Minibinder mutations against a TIGR02293 family antitoxin

Target, the antitoxin component of a bacterial toxin-antitoxin system: MSAIESYAAPERLPTGEAARFARLLNLRDADGFTDLKLAHSVARGLPASAVSAVADMLAASVVARLVPEATLRRARQARKPLSREHSERLYDVARVLDAVGRAYHGDKARVDGFLNRPHPLLEGETPLNLAVSSSAGAEAVLNLIERADAGVAV

Starting minibinder, 71 residues: SSAASNFAHDLLMAFKIMGGKGQEDFVEEWIKYQKLTEKEKEEVREVAKKMIEYFLNGEYEKVEELIKELD

Co-folded model of the target and the binder:
Amino acid sequence: MSAIESYAAPERLPTGEAARFARLLNLRDADGFTDLKLAHSVARGLPASAVSAVADMLAASVVARLVPEATLRRARQARKPLSREHSERLYDVARVLDAVGRAYHGDKARVDGFLNRPHPLLEGETPLNLAVSSSAGAEAVLNLIERADAGVAV
Amino acid sequence: SSAASNFAHDLLMAFKIMGGKGQEDFVEEWIKYQKLTEKEKEEVREVAKKMIEYFLNGEYEKVEELIKELD
């Protein structure tokens, strides 16, 4: 069962976004995460297991674009955290997954469809490609979802 | 169909963002980006016509019902 599917029961989700991101990244004691704790964790480097958590939701080929396989292999062997830069990319993707999971109420098929479908409002890019390509790409996807949430109720 | 259902969700998002402007361009651009059979294109355009009409008439509950029927 994907961590995304837990979004079908929103009453069981932490109200704080940092705790939700920490859950998606499979961080220890996720429910206790504050914004500051998460910022420190990303700055110090996330554990390699955070890559596995994202791969379980998306796919190994997608995650290789965030953290190259050789880099991941070295971090696992040395039992060392990922770089700050790679950790920030995982954090960006976790933010997107949280937003999409909430928008589609944990419907994994809908989340996957949205992430992989070219969209006219993204000039034909898929949300997933934008989110994994750069922090600005992840922000563009987040902004799209936020604008839709702020728009006309339907 | 999955094409019509996917389209309806994407068009709904576009309605919320654009407030009813540019929807005809959105429909044809969406179709252009997808690899659809001619039957799927016809289905998508039929759904688009209904959703645009409901939205412009303020019949938002009918938009929601249509999406549920496609799911």

The site on the target spans a helix bearing Arg110 and Phe114, a loop from Arg117 to Gly124, and a helix bearing Leu144, Arg147 and Ala148 that leads into a tail ending at Val154. Every residue numbered above 100 here is the target's, and the rest are the binder's. None of these binders has been made or assayed; structures and outcomes alike are computed. Each mutant is built on and compared with the parent, the best design so far.

1. Swapping in D10W is predicted to leave a far weaker binder. In the parent, Asp10 on helix 1 forms a salt bridge with target Arg117. Tryptophan replaces that charge with a bulky ring, and the mutant cannot be placed reliably on the target.

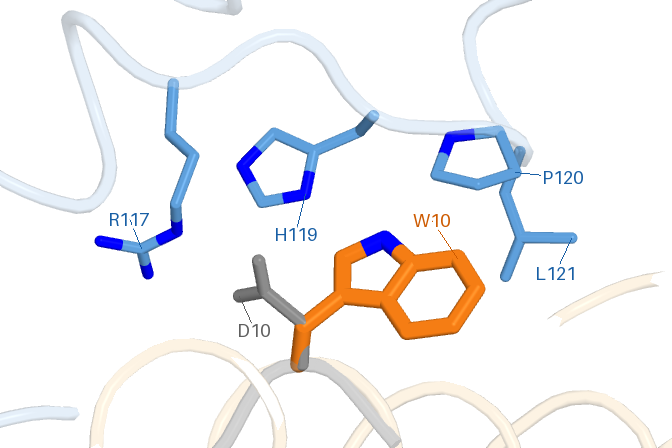
D10W laid onto the parent's pose, with the old side chain gray, the new one orange, and target Arg117, His119, Pro120 and Leu121 blue. The close-ups each come from a single predicted structure, whose polar contacts are dashed; the text goes by what most predictions agree on, which may be fewer bonds.

2. Were the binder to take on F55Y, the expected result would be little change in binding. Phe55 on helix 3 only grazes target Val152 and Val154, and tyrosine makes no lasting contact, so there seems to be little to lose. The parent stays.

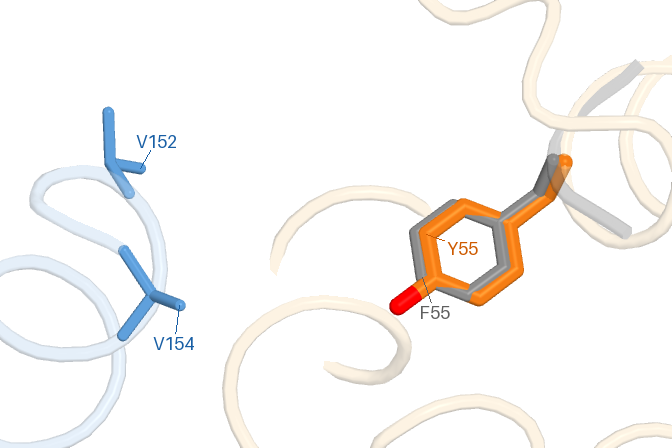
F55Y with target Val152 and Val154.

3. Entry for D10F. Predicted outcome: a large loss of affinity. Phenylalanine cannot keep the salt bridge to target Arg117, and, as with tryptophan, no trustworthy binding pose emerges.

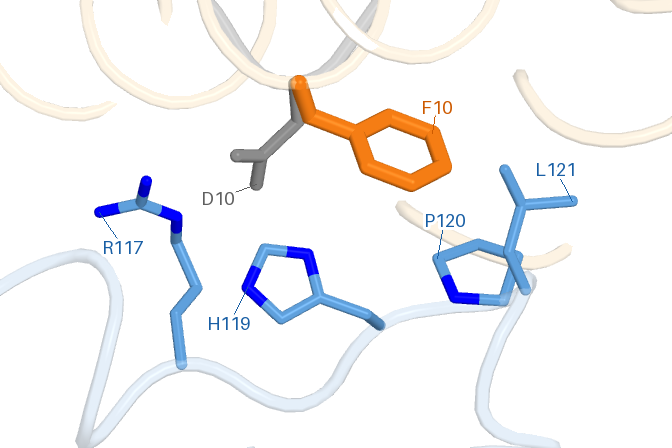
D10F laid onto the parent's pose, with target Arg117, His119, Pro120 and Leu121.

4. The F55R change is modelled as roughly neutral for binding. In place of phenylalanine's light touch, arginine rests against target Val154 and hydrogen-bonds to its backbone. The added contacts bring no evident benefit, and Phe55 stays.

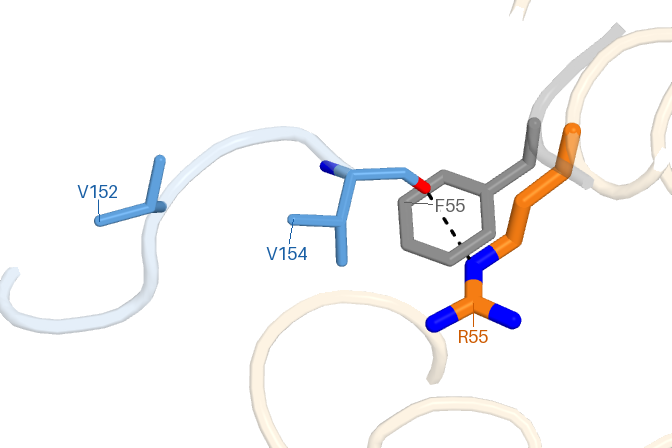
F55R with target Val152 and Val154.

5. Swapping in D10L is expected to weaken binding greatly. The salt bridge to target Arg117 goes, and the binder's placement becomes uncertain. Leucine is much closer to aspartate in size than the aromatics are, which points to the missing charge as the shared problem.

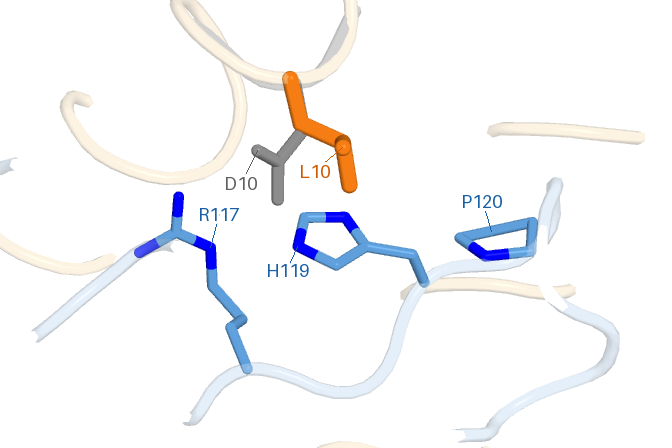
D10L laid onto the parent's pose, with target Arg117, His119 and Pro120.

6. Were the binder to take on D71L, the predicted result would be a loss of binding. The binder's last residue, Asp71, forms a salt bridge with target Arg110, which leucine merely brushes. Binder Asn6 also loses its hydrogen bond to Arg110, suggesting that the aspartate holds this arginine in place for other partners.

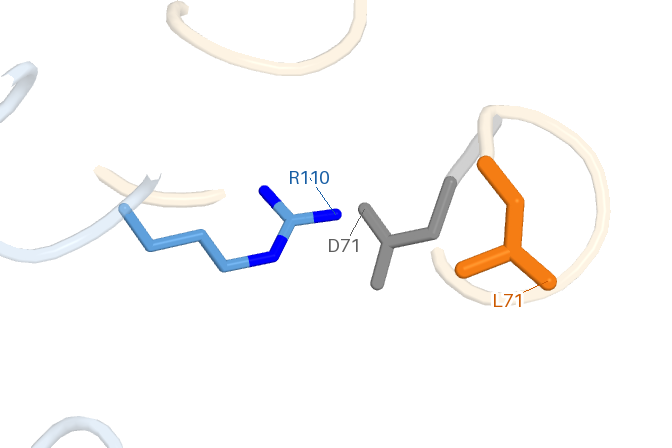
D71L with target Arg110.

7. Entry for S5L. Predicted outcome: loss of affinity. Ser5 on helix 1 hydrogen-bonds to target Arg110, while leucine, lacking a hydroxyl, hardly meets it. The bond from binder Asn6 to Arg110 goes again, as does the packing of binder Phe26 against target Leu121. The polar contacts around Arg110 appear to depend on one another.

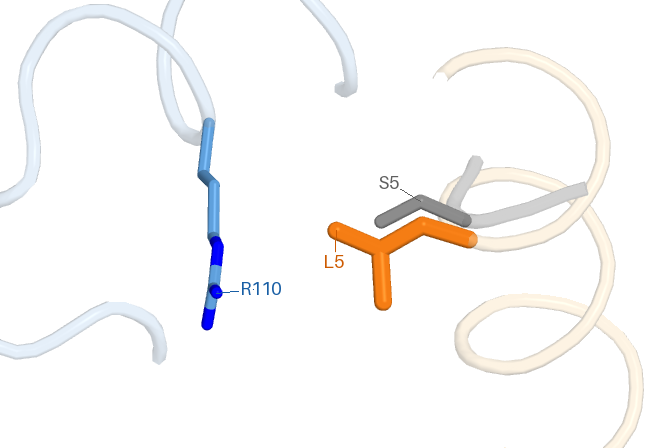
S5L with target Arg110.

8. The E64R change is predicted to help binding. Glu64 on helix 4 has no stable contact with the target, whereas arginine lies against Val154. Binder Lys16 gains a backbone-to-backbone hydrogen bond with target Val152, and Phe55 settles against the same valine. Val154 ends the target chain, so a long, positive side chain may suit its terminal carboxylate better than an acid does. This mutant becomes the parent.

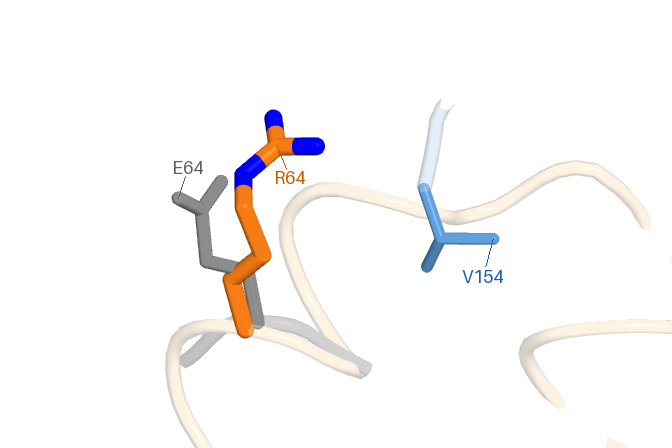
E64R with target Val154.

9. Swapping in F15N is computed to leave a much weaker binder. Phe15 on helix 1 only skims target Val152 and Val154, and asparagine holds no contact. Binder Met13 gains target Ala148, but the Lys16 backbone bond and Phe55 packing at Val152 are lost, along with the Phe26 contact at Leu121. The ring probably supports the binder residues around it, a role its slight direct contact would hide.

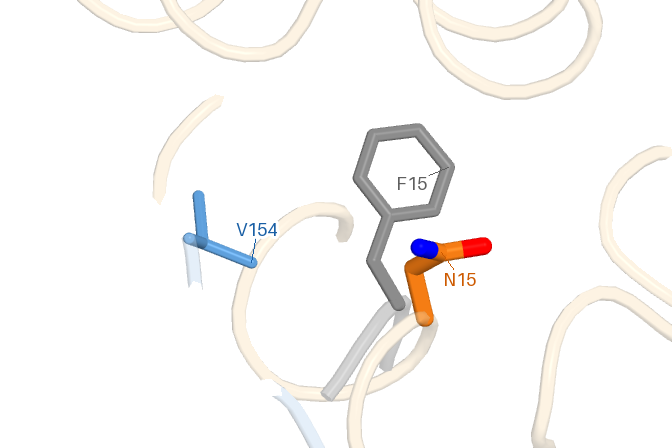
F15N with target Val154.

10. Were the binder to take on E29M, the modelled result would be a large loss of binding. Glu29 on helix 2 sits against target Pro120, but with methionine there is no dependable pose. The contacts do not explain this, since methionine could in principle pack against proline too.

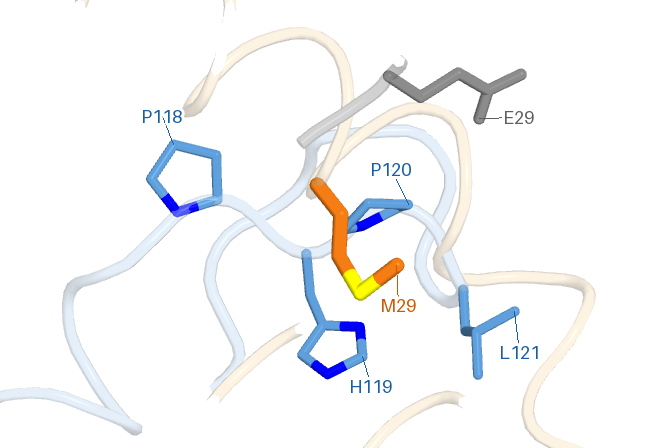
E29M laid onto the parent's pose, with target Pro118, His119, Pro120 and Leu121.

11. Entry for Q34L. Predicted outcome: a large loss of affinity. Gln34, in the loop after helix 2, hydrogen-bonds to the backbone of target Pro118. Leucine leans on Arg117 instead, and binder Lys16, Phe26 and Glu29 lose their contacts with Val154, His119 and Pro120, respectively. The amide's directional bond may set how the binder sits on this loop.

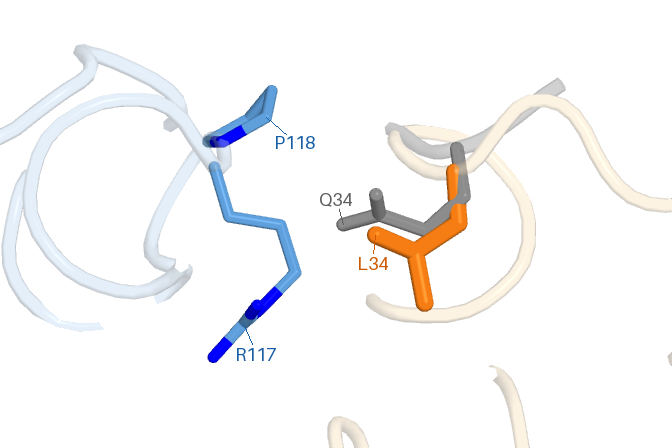
Q34L with target Arg117 and Pro118.

12. The D10L change, now on the parent carrying Arg64, is predicted to hurt binding badly. Once more the salt bridge to target Arg117 is removed and no reliable pose remains. The added contacts at the target's tail apparently cannot compensate.

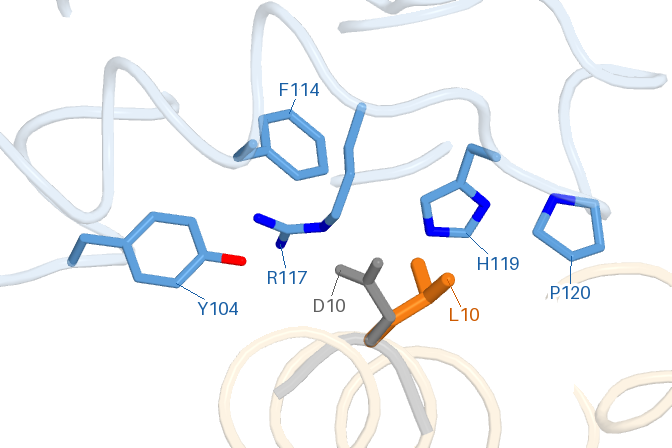
D10L laid onto the parent's pose, with target Tyr104, Phe114, Arg117, His119 and Pro120.

13. Swapping in K16D is expected to leave a far weaker binder. Lys16 on helix 1 lies along target Ala148 and Val154 and makes the backbone bond with Val152, while aspartate packs only against Gly151. Binder Met13 shifts to Tyr104 and Ala148, both it and Ile17 leave Leu144, and Phe26 leaves Leu121. A short acid probably cannot stand in for lysine's long carbon chain on this nonpolar surface.

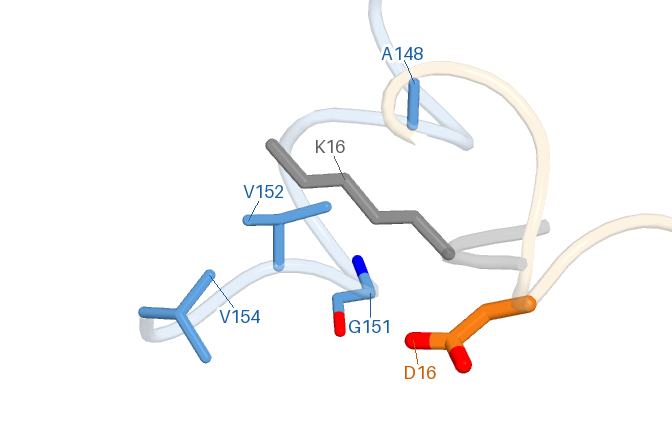
K16D with target Ala148, Gly151, Val152 and Val154.

14. Were the binder to take on Y60I, predicted binding would fall. Tyr60 on helix 4 covers target Val152, Ala153 and Val154, of which isoleucine reaches only the last. Binder Phe55 and Val63 also lose their hold on the tail, so the broad ring seems to act as a platform for it.

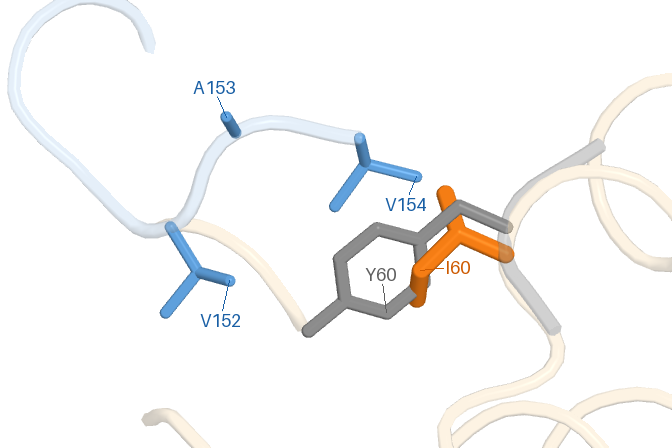
Y60I with target Val152, Ala153 and Val154.

15. Entry for R64V. Predicted outcome: loss of affinity. Like arginine, valine contacts target Val154, but binder Phe55 and Val63 no longer pack there. Together with E64R, this suggests that arginine's length or positive charge contributes something beyond the removal of glutamate.

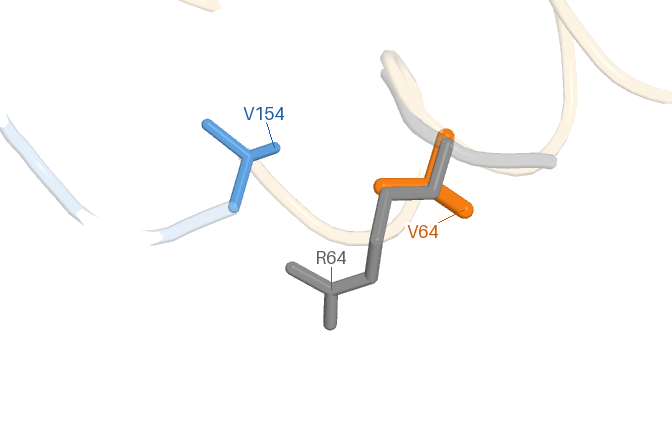
R64V with target Val154.

16. The Y33R change is computed to hurt binding. Tyr33 on helix 2 spreads over target Pro118, Pro120, Glu123 and Gly124. Arginine keeps only Pro118 and Gly124 and forms no salt bridge with Glu123. An aromatic face is likely the better match for this proline-rich loop.

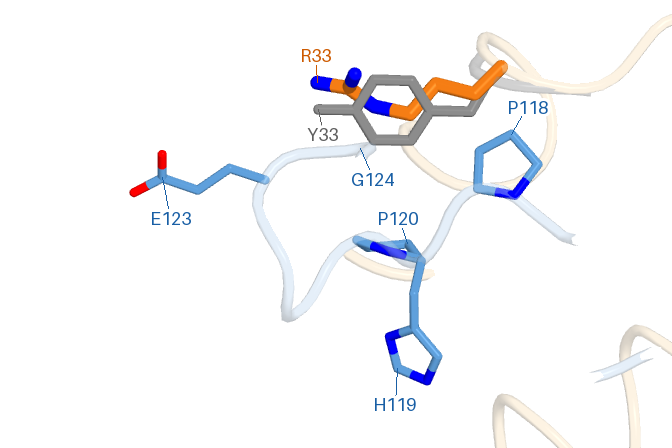
Y33R with target Pro118, His119, Pro120, Glu123 and Gly124.

17. Swapping in D71W is predicted to weaken binding sharply. Tryptophan rests on target Arg110 but gives up the salt bridge, and binder Ile17 loses contact with target Leu121. As with leucine here, a nonpolar surface appears to be a poor substitute for the charge pair.

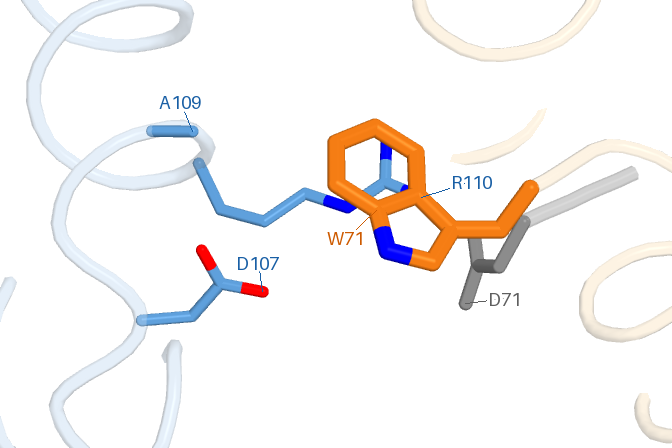
D71W with target Asp107, Ala109 and Arg110.

18. Were the binder to take on S1L, the expected result would be an improvement in binding. Ser1, at the binder's N-terminus, makes no persistent contact. Leucine nestles against target Ala109 and Arg110, and binder Tyr33 gains His119. Unlike leucine at position 5 or 71, it takes no polar partner away from Arg110, which may explain the difference. This mutant, which retains E64R, becomes the parent.

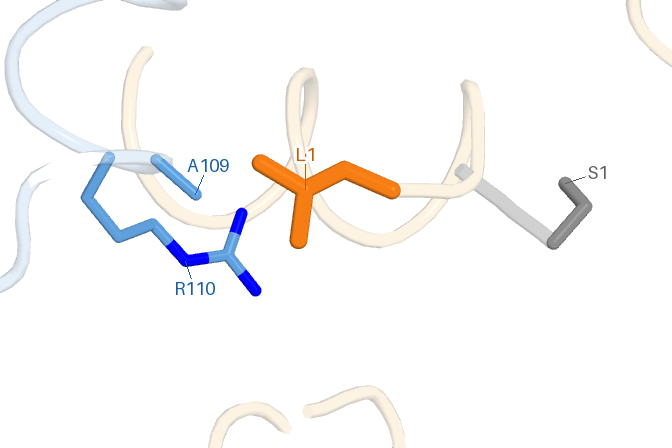
S1L with target Ala109 and Arg110, the old binder laid onto the new pose.

19. Entry for E29K. Predicted outcome: gain of affinity. Lysine sits against target Pro120 as glutamate does. Binder Gln34 adds packing against Arg117, while His9 loses its hydrogen bond to Arg110. Since glutamate and lysine both fare much better than methionine, the position may need a charged tip, though the contacts do not clearly explain the preference for lysine. The mutation is kept.

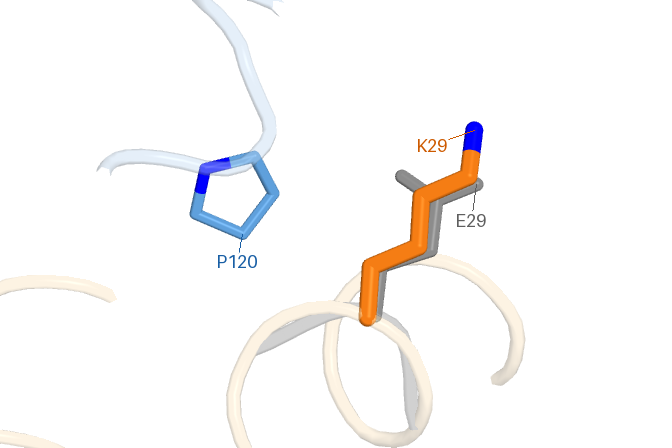
E29K with target Pro120.

The best design carries S1L, E29K and E64R, and is predicted to bind far better than the start, with a confidently modelled interface.

Final sequence: LSAASNFAHDLLMAFKIMGGKGQEDFVEKWIKYQKLTEKEKEEVREVAKKMIEYFLNGEYEKVRELIKELD

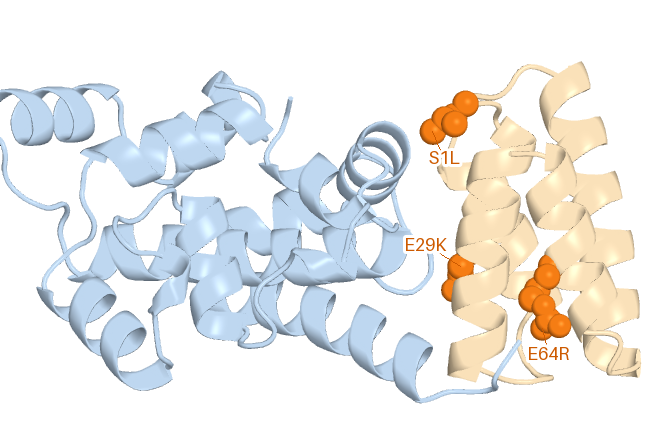
The whole final complex, with the target pale blue, the binder pale orange, and the side chains changed by S1L, E29K and E64R as orange spheres.

The predictions favor a binder that gives the target's Arg110 and Arg117 polar partners: Asp10 for Arg117, Ser5 and Asp71 for Arg110, and Asn6 between the two. Leu1 adds nonpolar packing at the edge of this network. On the target's proline-rich loop they favor an aromatic ring at binder position 33, a hydrogen-bonding amide at 34 and lysine at 29. At the target's tail they favor long, positive side chains at 16 and 64 and a broad ring at 60, with Phe15 as likely support, while position 55 tolerates tyrosine or arginine in the starting design. Binder Met13, Ile17, Phe26 and Trp30 cover the largely nonpolar middle of the site, though no mutant tests them directly.

The changes to avoid, by these predictions, are trading a salt bridge or hydrogen bond for hydrophobic bulk, giving up the rings at 15, 33 or 60, shortening the side chains at 16 or 64, and placing methionine at 29.